# Single substitutions in a minibinder against a Burkholderia CdiI protein

The target was a CdiI immunity protein domain-containing protein from Burkholderia.

Target sequence: MDTKHVELDQFISIYFGQDFDLFGNTIPEIVADYVSSSTEAERKKLLFDIDEFISLHPTDMEDAFENQFGKWFGVDLWGHTAKSFLEEIKRLLP

Starting minibinder sequence: SPINMSRNLTKIVVREMQKVILEVGLKPQFNKPSSNLRSLLDEAAIKGMTAEEIADKFIDILKKAKPDLSDEELKKIKEYMISILENN

Predicted structure:
């Protein structure tokens, strides 16, 4: 397993996995729960992982995101592209 | 004594169980949700299960999913889950 972007991978797997609705019904609600249950260090690592993912995929972000998460995570079902989803998560982090 | 599975405790326990699943190298159970963690905790509430009983069921899920987990790893995971269940 690739250990890059460990916090981003864990965040999406837990908070947007099959039990997502325990944490909220909307992206802002889900992120608020993550913020309330995470440390500042975890949140900073998540932000770093998001920024790094974006920087590594300047022209292929949608394909890269689909390859990494798309087997089980339908970002389009949440009304987003990979880019808009990652930017929305960043916007909601304190 | 039986664990009171409130909505808040359910949320905490599911989050921690999923963290453990990822830490041992498994993906969340998206392809085979035979181990829906909510269903486990719903059963726990209905049957009045103790922290040890709930933790043992989670350990059974892990062993089935990753049979090469050592007894030492499983013991540490079980102790952690009991602590989460009893202290929240």
């Amino acid at each position: 397993m690739d250990t890059k972007h460990v916090e981003l991978d864990q965040f999406i797997s837990i908070y947007f996995g099959q039990d997502f609705d325990l944490f909220g019904n909307t992206i802002p609600e889900i992120v608020a729960d993550y913020v309330s249950s995470s440390t500042e260090a975890e949140r900073k690592k998540l932000l770093f992982d998001i920024d790094e993912f974006i920087s590594l995929h300047p022209t292929d972000m949608e394909d890269a995101f689909e390859n990494q998460f798309g087997k089980w995570f339908g970002v389009d079902l949440w009304g987003h592209t990979a880019k808009s989803f990652l930017e929305e998560i960043k916007r909601l982090l304190p | 004594s039986p664990i009171n599975m409130s909505r808040n405790l359910t949320k905490i326990v599911v989050r921690e169980m999923q963290k453990v699943i990822l830490e041992v190298g498994l993906k969340p159970q998206f392809n085979k949700p035979s181990s829906n963690l909510r269903s486990l905790l719903d059963e726990a509430a209905i049957k009045g299960m103790t922290a040890e009983e709930i933790a043992d069921k989670f350990i059974d899920i892990l062993k089935k999913a990753k049979p090469d987990l050592s007894d030492e790893e499983l013991k540490k995971i079980k102790e952690y889950m009991i602590s989460i269940l009893e202290n929240n």

All structures and binding outcomes described here are computational predictions, and none was measured in an assay.

1. K11→M, in binder helix 1, was predicted to be severely damaging and was discarded. The lysine had rested against target F23 and D33, forming a salt bridge with the aspartate. The mutant could not be placed reliably on the target. Methionine is long but uncharged, so loss of the ion pair was a plausible cause.

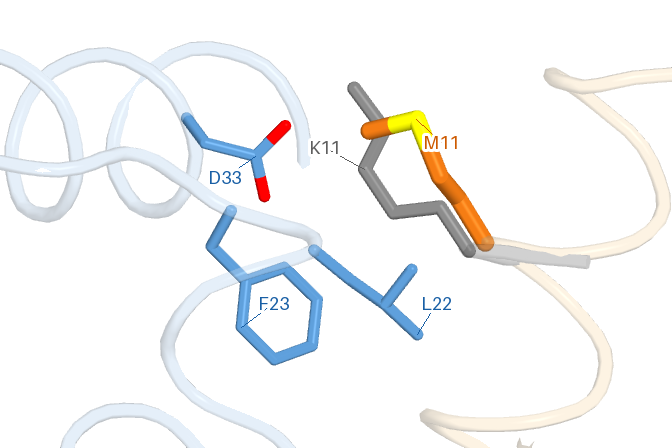
K11→M near target L22, F23 and D33, with the old side chain gray, the new one orange and target residues blue. These views use one predicted model apiece and draw its polar contacts as dashes; the discussion ignores those that don't recur across predictions.

2. The loop substitution K27→Q was predicted to be advantageous and entered the parent sequence. A salt bridge to target D9 gave way to a hydrogen bond to target S13. Nearby, binder Q29 gained a hydrogen bond to the target S13 backbone and packed against target W72, while binder F30 reached target K71. The benefit may have come from this wider rearrangement.

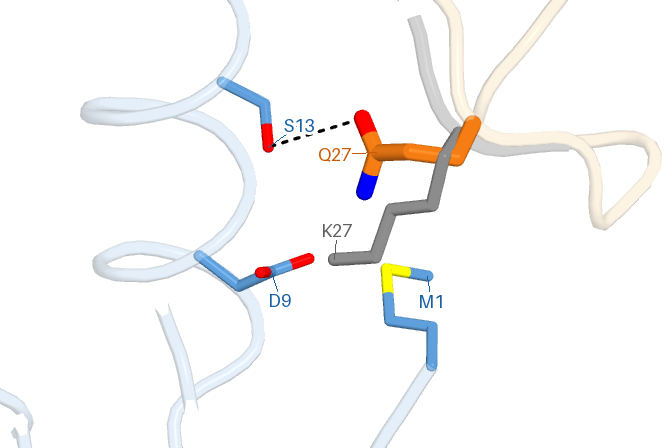
K27→Q with target M1, D9 and S13.

3. P28→L, in the same loop, was predicted to strengthen binding and was kept. Proline had only grazed target Q18, whereas leucine lay against target S13 and I14. The added nonpolar packing apparently outweighed the loss of contacts from binder L22 and Q27 to target S13, and of the salt bridge from binder R38 to target D21.

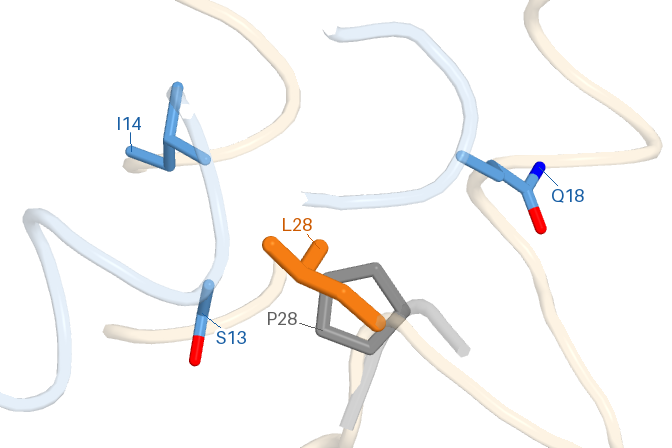
P28→L with target S13, I14 and Q18.

4. L28→A was far inferior by the score, so leucine stayed. Alanine no longer reached target S13 or I14. Binder Q29 and F30 also lost contact with target W72, and Q29 lost its bond to the target S13 backbone. Binder L22 and R38 recovered their contacts with target S13 and D21, respectively, but the loop at this stage seemed to depend on a larger side chain.

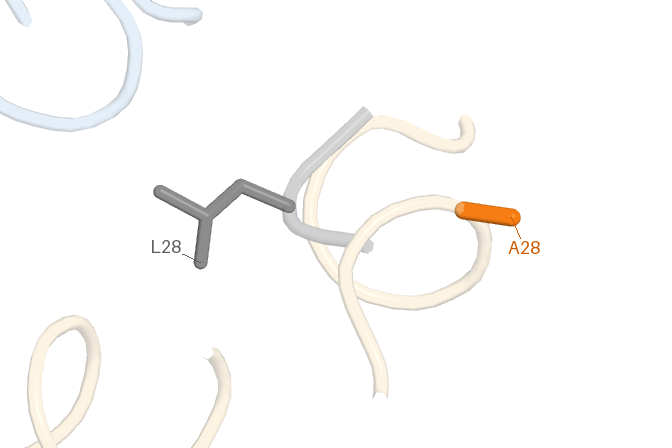
L28→A, with the old binder laid onto the new pose and no target residue close enough to draw.

5. K11→V was predicted to weaken binding greatly and was rejected. Valine preserved the packing against target L22 and F23 but lost target D33. New salt bridges from binder R15 to target D33 and from binder R38 to target D21 did not compensate. Together with the methionine mutant, this suggested that nonpolar contact could not replace lysine's charge.

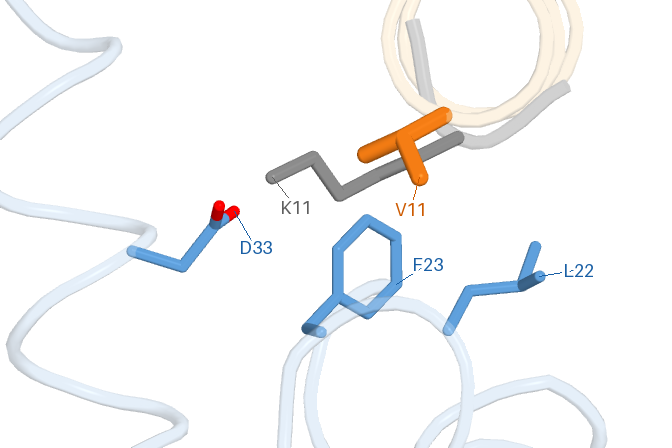
K11→V with target L22, F23 and D33.

6. The reversion Q27→K was predicted to be tolerated, with no clear change, and the parent sequence retained glutamine. Neither residue held a stable contact with the target. The earlier advantage of glutamine therefore seemed to depend on the surrounding loop, since its hydrogen bond had disappeared when L28 was introduced.

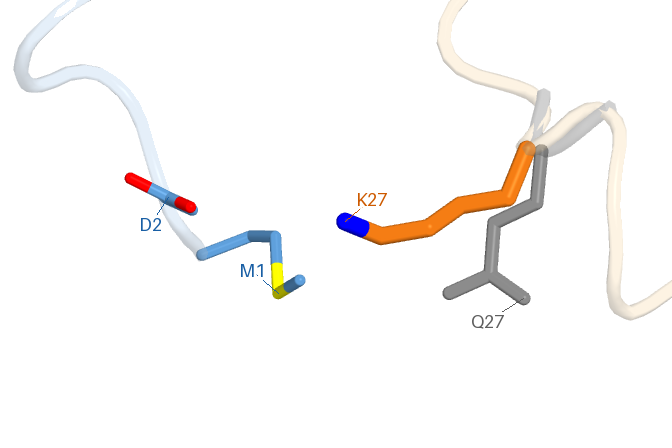
Q27→K with target M1 and D2.

7. P33→V, in binder helix 2, was superior by the score and was carried forward. Neither residue engaged the target persistently. However, binder F30 came to rest on target S13, and binder N31 gained a backbone hydrogen bond with target Q18. Meanwhile, binder L28 left target S13 and I14, and binder Q29 lost its bond to the target S13 backbone. Removing proline's backbone constraint may have let helix 2 settle differently.

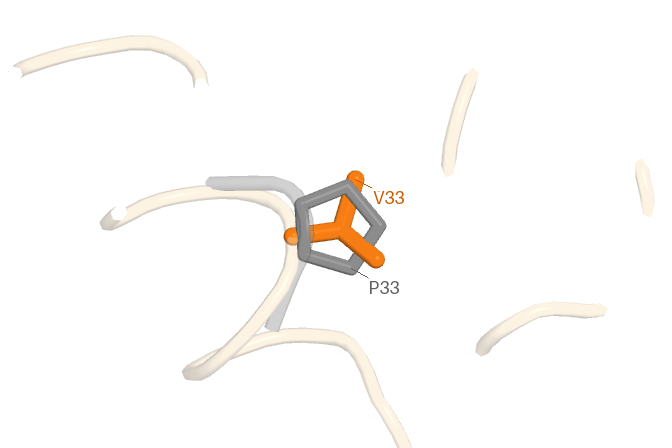
P33→V, with no target residue near enough to be shown.

8. S34→H, also in helix 2, was predicted to be damaging and was not kept. Serine had made only glancing contact with target Q18 and D19. Histidine packed against the former and hydrogen-bonded to the latter, and binder N31 added a bond to target Q18. Yet binder V14 and Q18 both lost their contacts with target D19, suggesting that the larger residue displaced more valuable interactions.

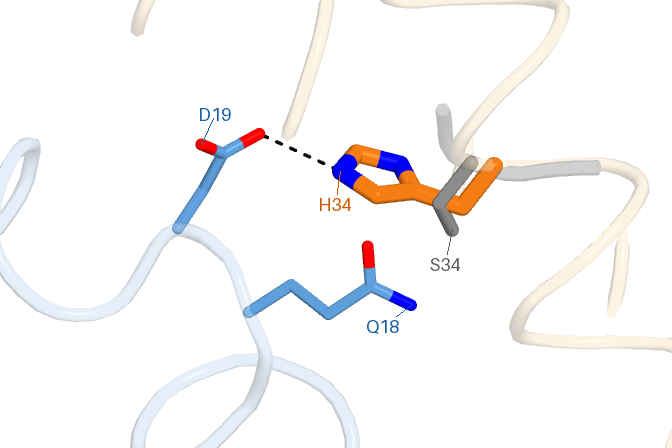
S34→H with target Q18 and D19.

9. E23→M, in helix 1, was about level with the parent sequence by the score and was not adopted. Glutamate had merely brushed target Q10, and methionine found no lasting partner. The charge at this peripheral position appeared to contribute little.

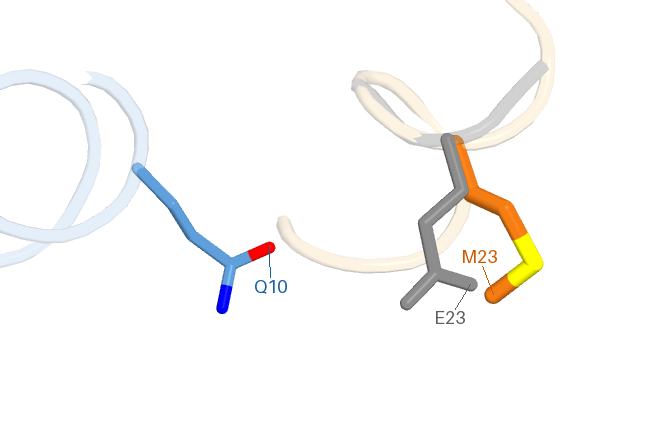
E23→M with target Q10.

10. S34→E was predicted to weaken binding, and serine was retained. Glutamate made fuller contact than serine with target Q18 and D19 and hydrogen-bonded to that glutamine, but it brought a negative charge close to the aspartate. As with histidine, the hydrogen bond from binder Q18 to target D19 disappeared. Crowding could explain both mutants, with repulsion a likely additional cost here.

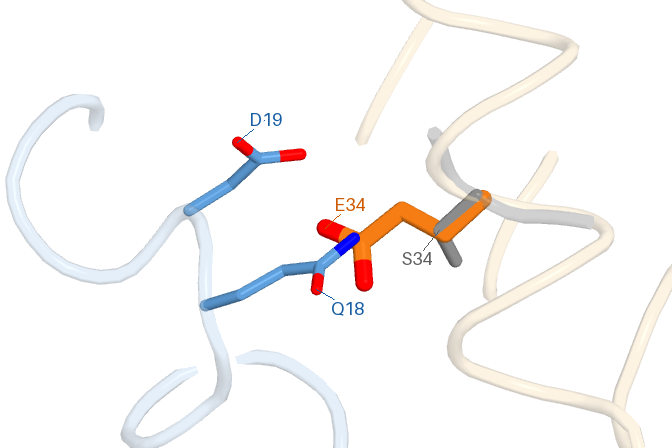
S34→E with target Q18 and D19.

11. R15→E, in helix 1, was predicted to be highly damaging and was dropped. Arginine had lain against target Y15, F23 and S37, whereas the mutant yielded no dependable binding arrangement. The shorter glutamate may have sacrificed this packing while placing a negative charge near target D33, with which arginine had paired in some earlier models.

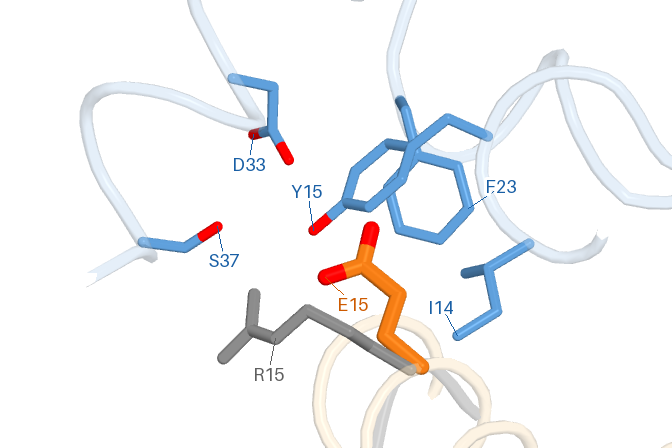
R15→E laid onto the earlier design's pose, with target I14, Y15, F23, D33 and S37.

12. The helix 1 mutant V14→D was inferior by the score and was set aside. Like valine, aspartate touched target D19 and L22, but it put like charges side by side. Hydrogen bonds from binder Q18 to target D19 and from binder S35 to target Q18 were lost, although binder R7 gained contact with target L22. The added charge probably disturbed this polar network.

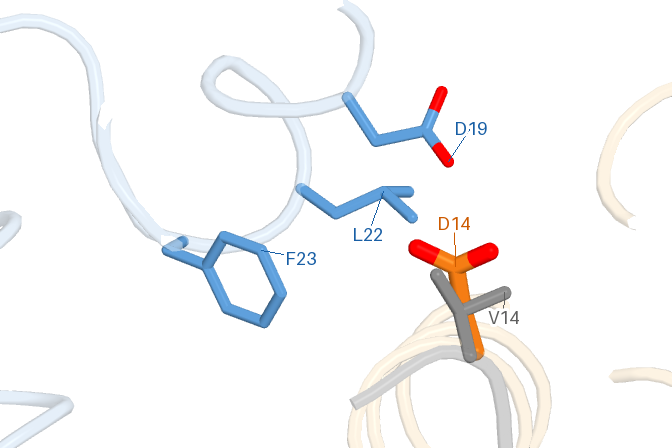
V14→D with target D19, L22 and F23.

13. L28→F was predicted to be tolerated without clear benefit, leaving the parent sequence unchanged. Leucine had lacked a steady target contact since P33→V, and phenylalanine formed none. A position that had been sensitive to shortening thus accepted an aromatic ring, perhaps because it no longer supported the interface directly.

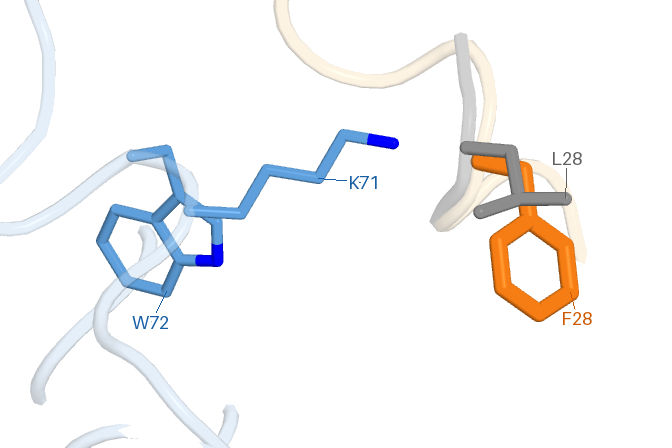
L28→F with target K71 and W72.

14. L22→Q, in binder helix 1, was predicted to weaken binding and was rejected. Leucine had packed against target Q10 and I14. Glutamine kept the Q10 contact and hydrogen-bonded to target S13, but no longer touched I14. The polar bond was apparently a poor exchange for hydrophobic contact with the isoleucine.

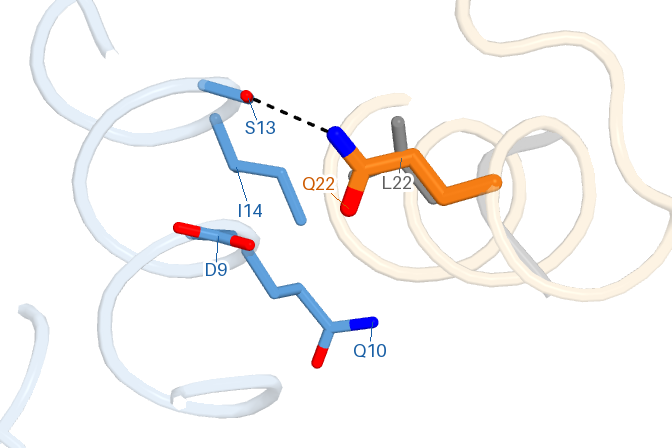
L22→Q with target D9, Q10, S13 and I14.

15. V14→R was far inferior by the score, and valine remained. Arginine kept the contact with target L22 and formed a salt bridge with target D19, while binder R38 lost its packing against that aspartate. These contacts alone did not explain so large a penalty. Since both charges fared poorly at position 14, the site probably suited a compact nonpolar residue.

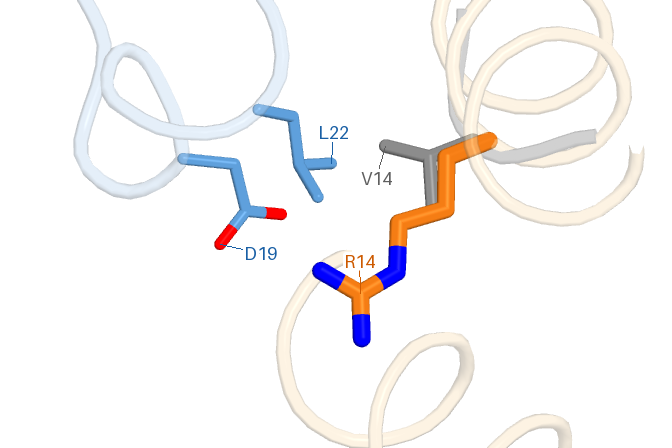
V14→R with target D19 and L22.

16. E23→D was predicted to be neutral and was not carried forward. The shorter acid made no stable contact in place of glutamate's marginal one with target Q10. This agreed with the methionine mutant in suggesting little role for position 23 at the interface.

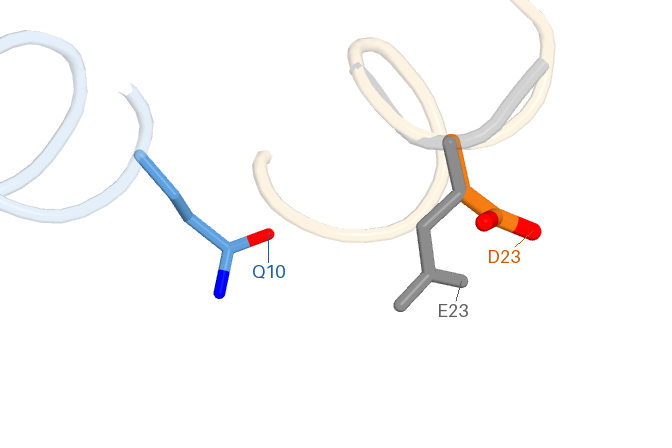
E23→D with target Q10.

The best design combined K27→Q, P28→L and P33→V. It was far superior to the starting design by the score, and its interface was modelled with confidence.

Final sequence: SPINMSRNLTKIVVREMQKVILEVGLQLQFNKVSSNLRSLLDEAAIKGMTAEEIADKFIDILKKAKPDLSDEELKKIKEYMISILENN

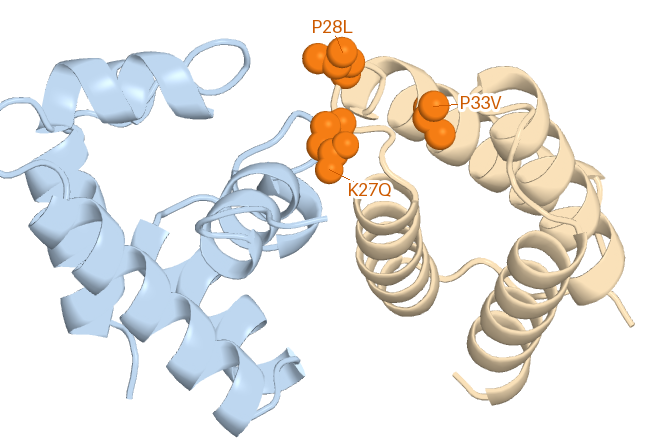
The final complex, with the target pale blue, the binder pale orange and the side chains that differ from the start as orange spheres.

Overall, the predictions favored a binder whose helix 1 matched the target's mixed acidic and hydrophobic surface. Long, positive side chains were preferred at binder K11, which paired with target D33, and at binder R15, which covered target Y15, F23 and S37. Nonpolar residues were preferred at binder V14, against target D19 and L22, and at binder L22, against target Q10 and I14. In the final model, binder Q18 and R38 held target D19, binder N31 and S35 bonded to target Q18, binder K19 paired with target E42, and binder R7 bonded to the target D21 backbone, although none of these binder positions was varied.

In the loop and helix 2, the predictions favored valine over proline at binder position 33 and a small serine at 34. Q27 and L28 helped when introduced but ended without steady contacts, and position 23 accepted both substitutions tried. The changes to avoid, by these predictions, were removing the positive charge at binder position 11, reversing it at 15, placing either charge at 14, making 22 polar, and enlarging 34 beside target D19, even where the new residue gained a hydrogen bond or salt bridge of its own.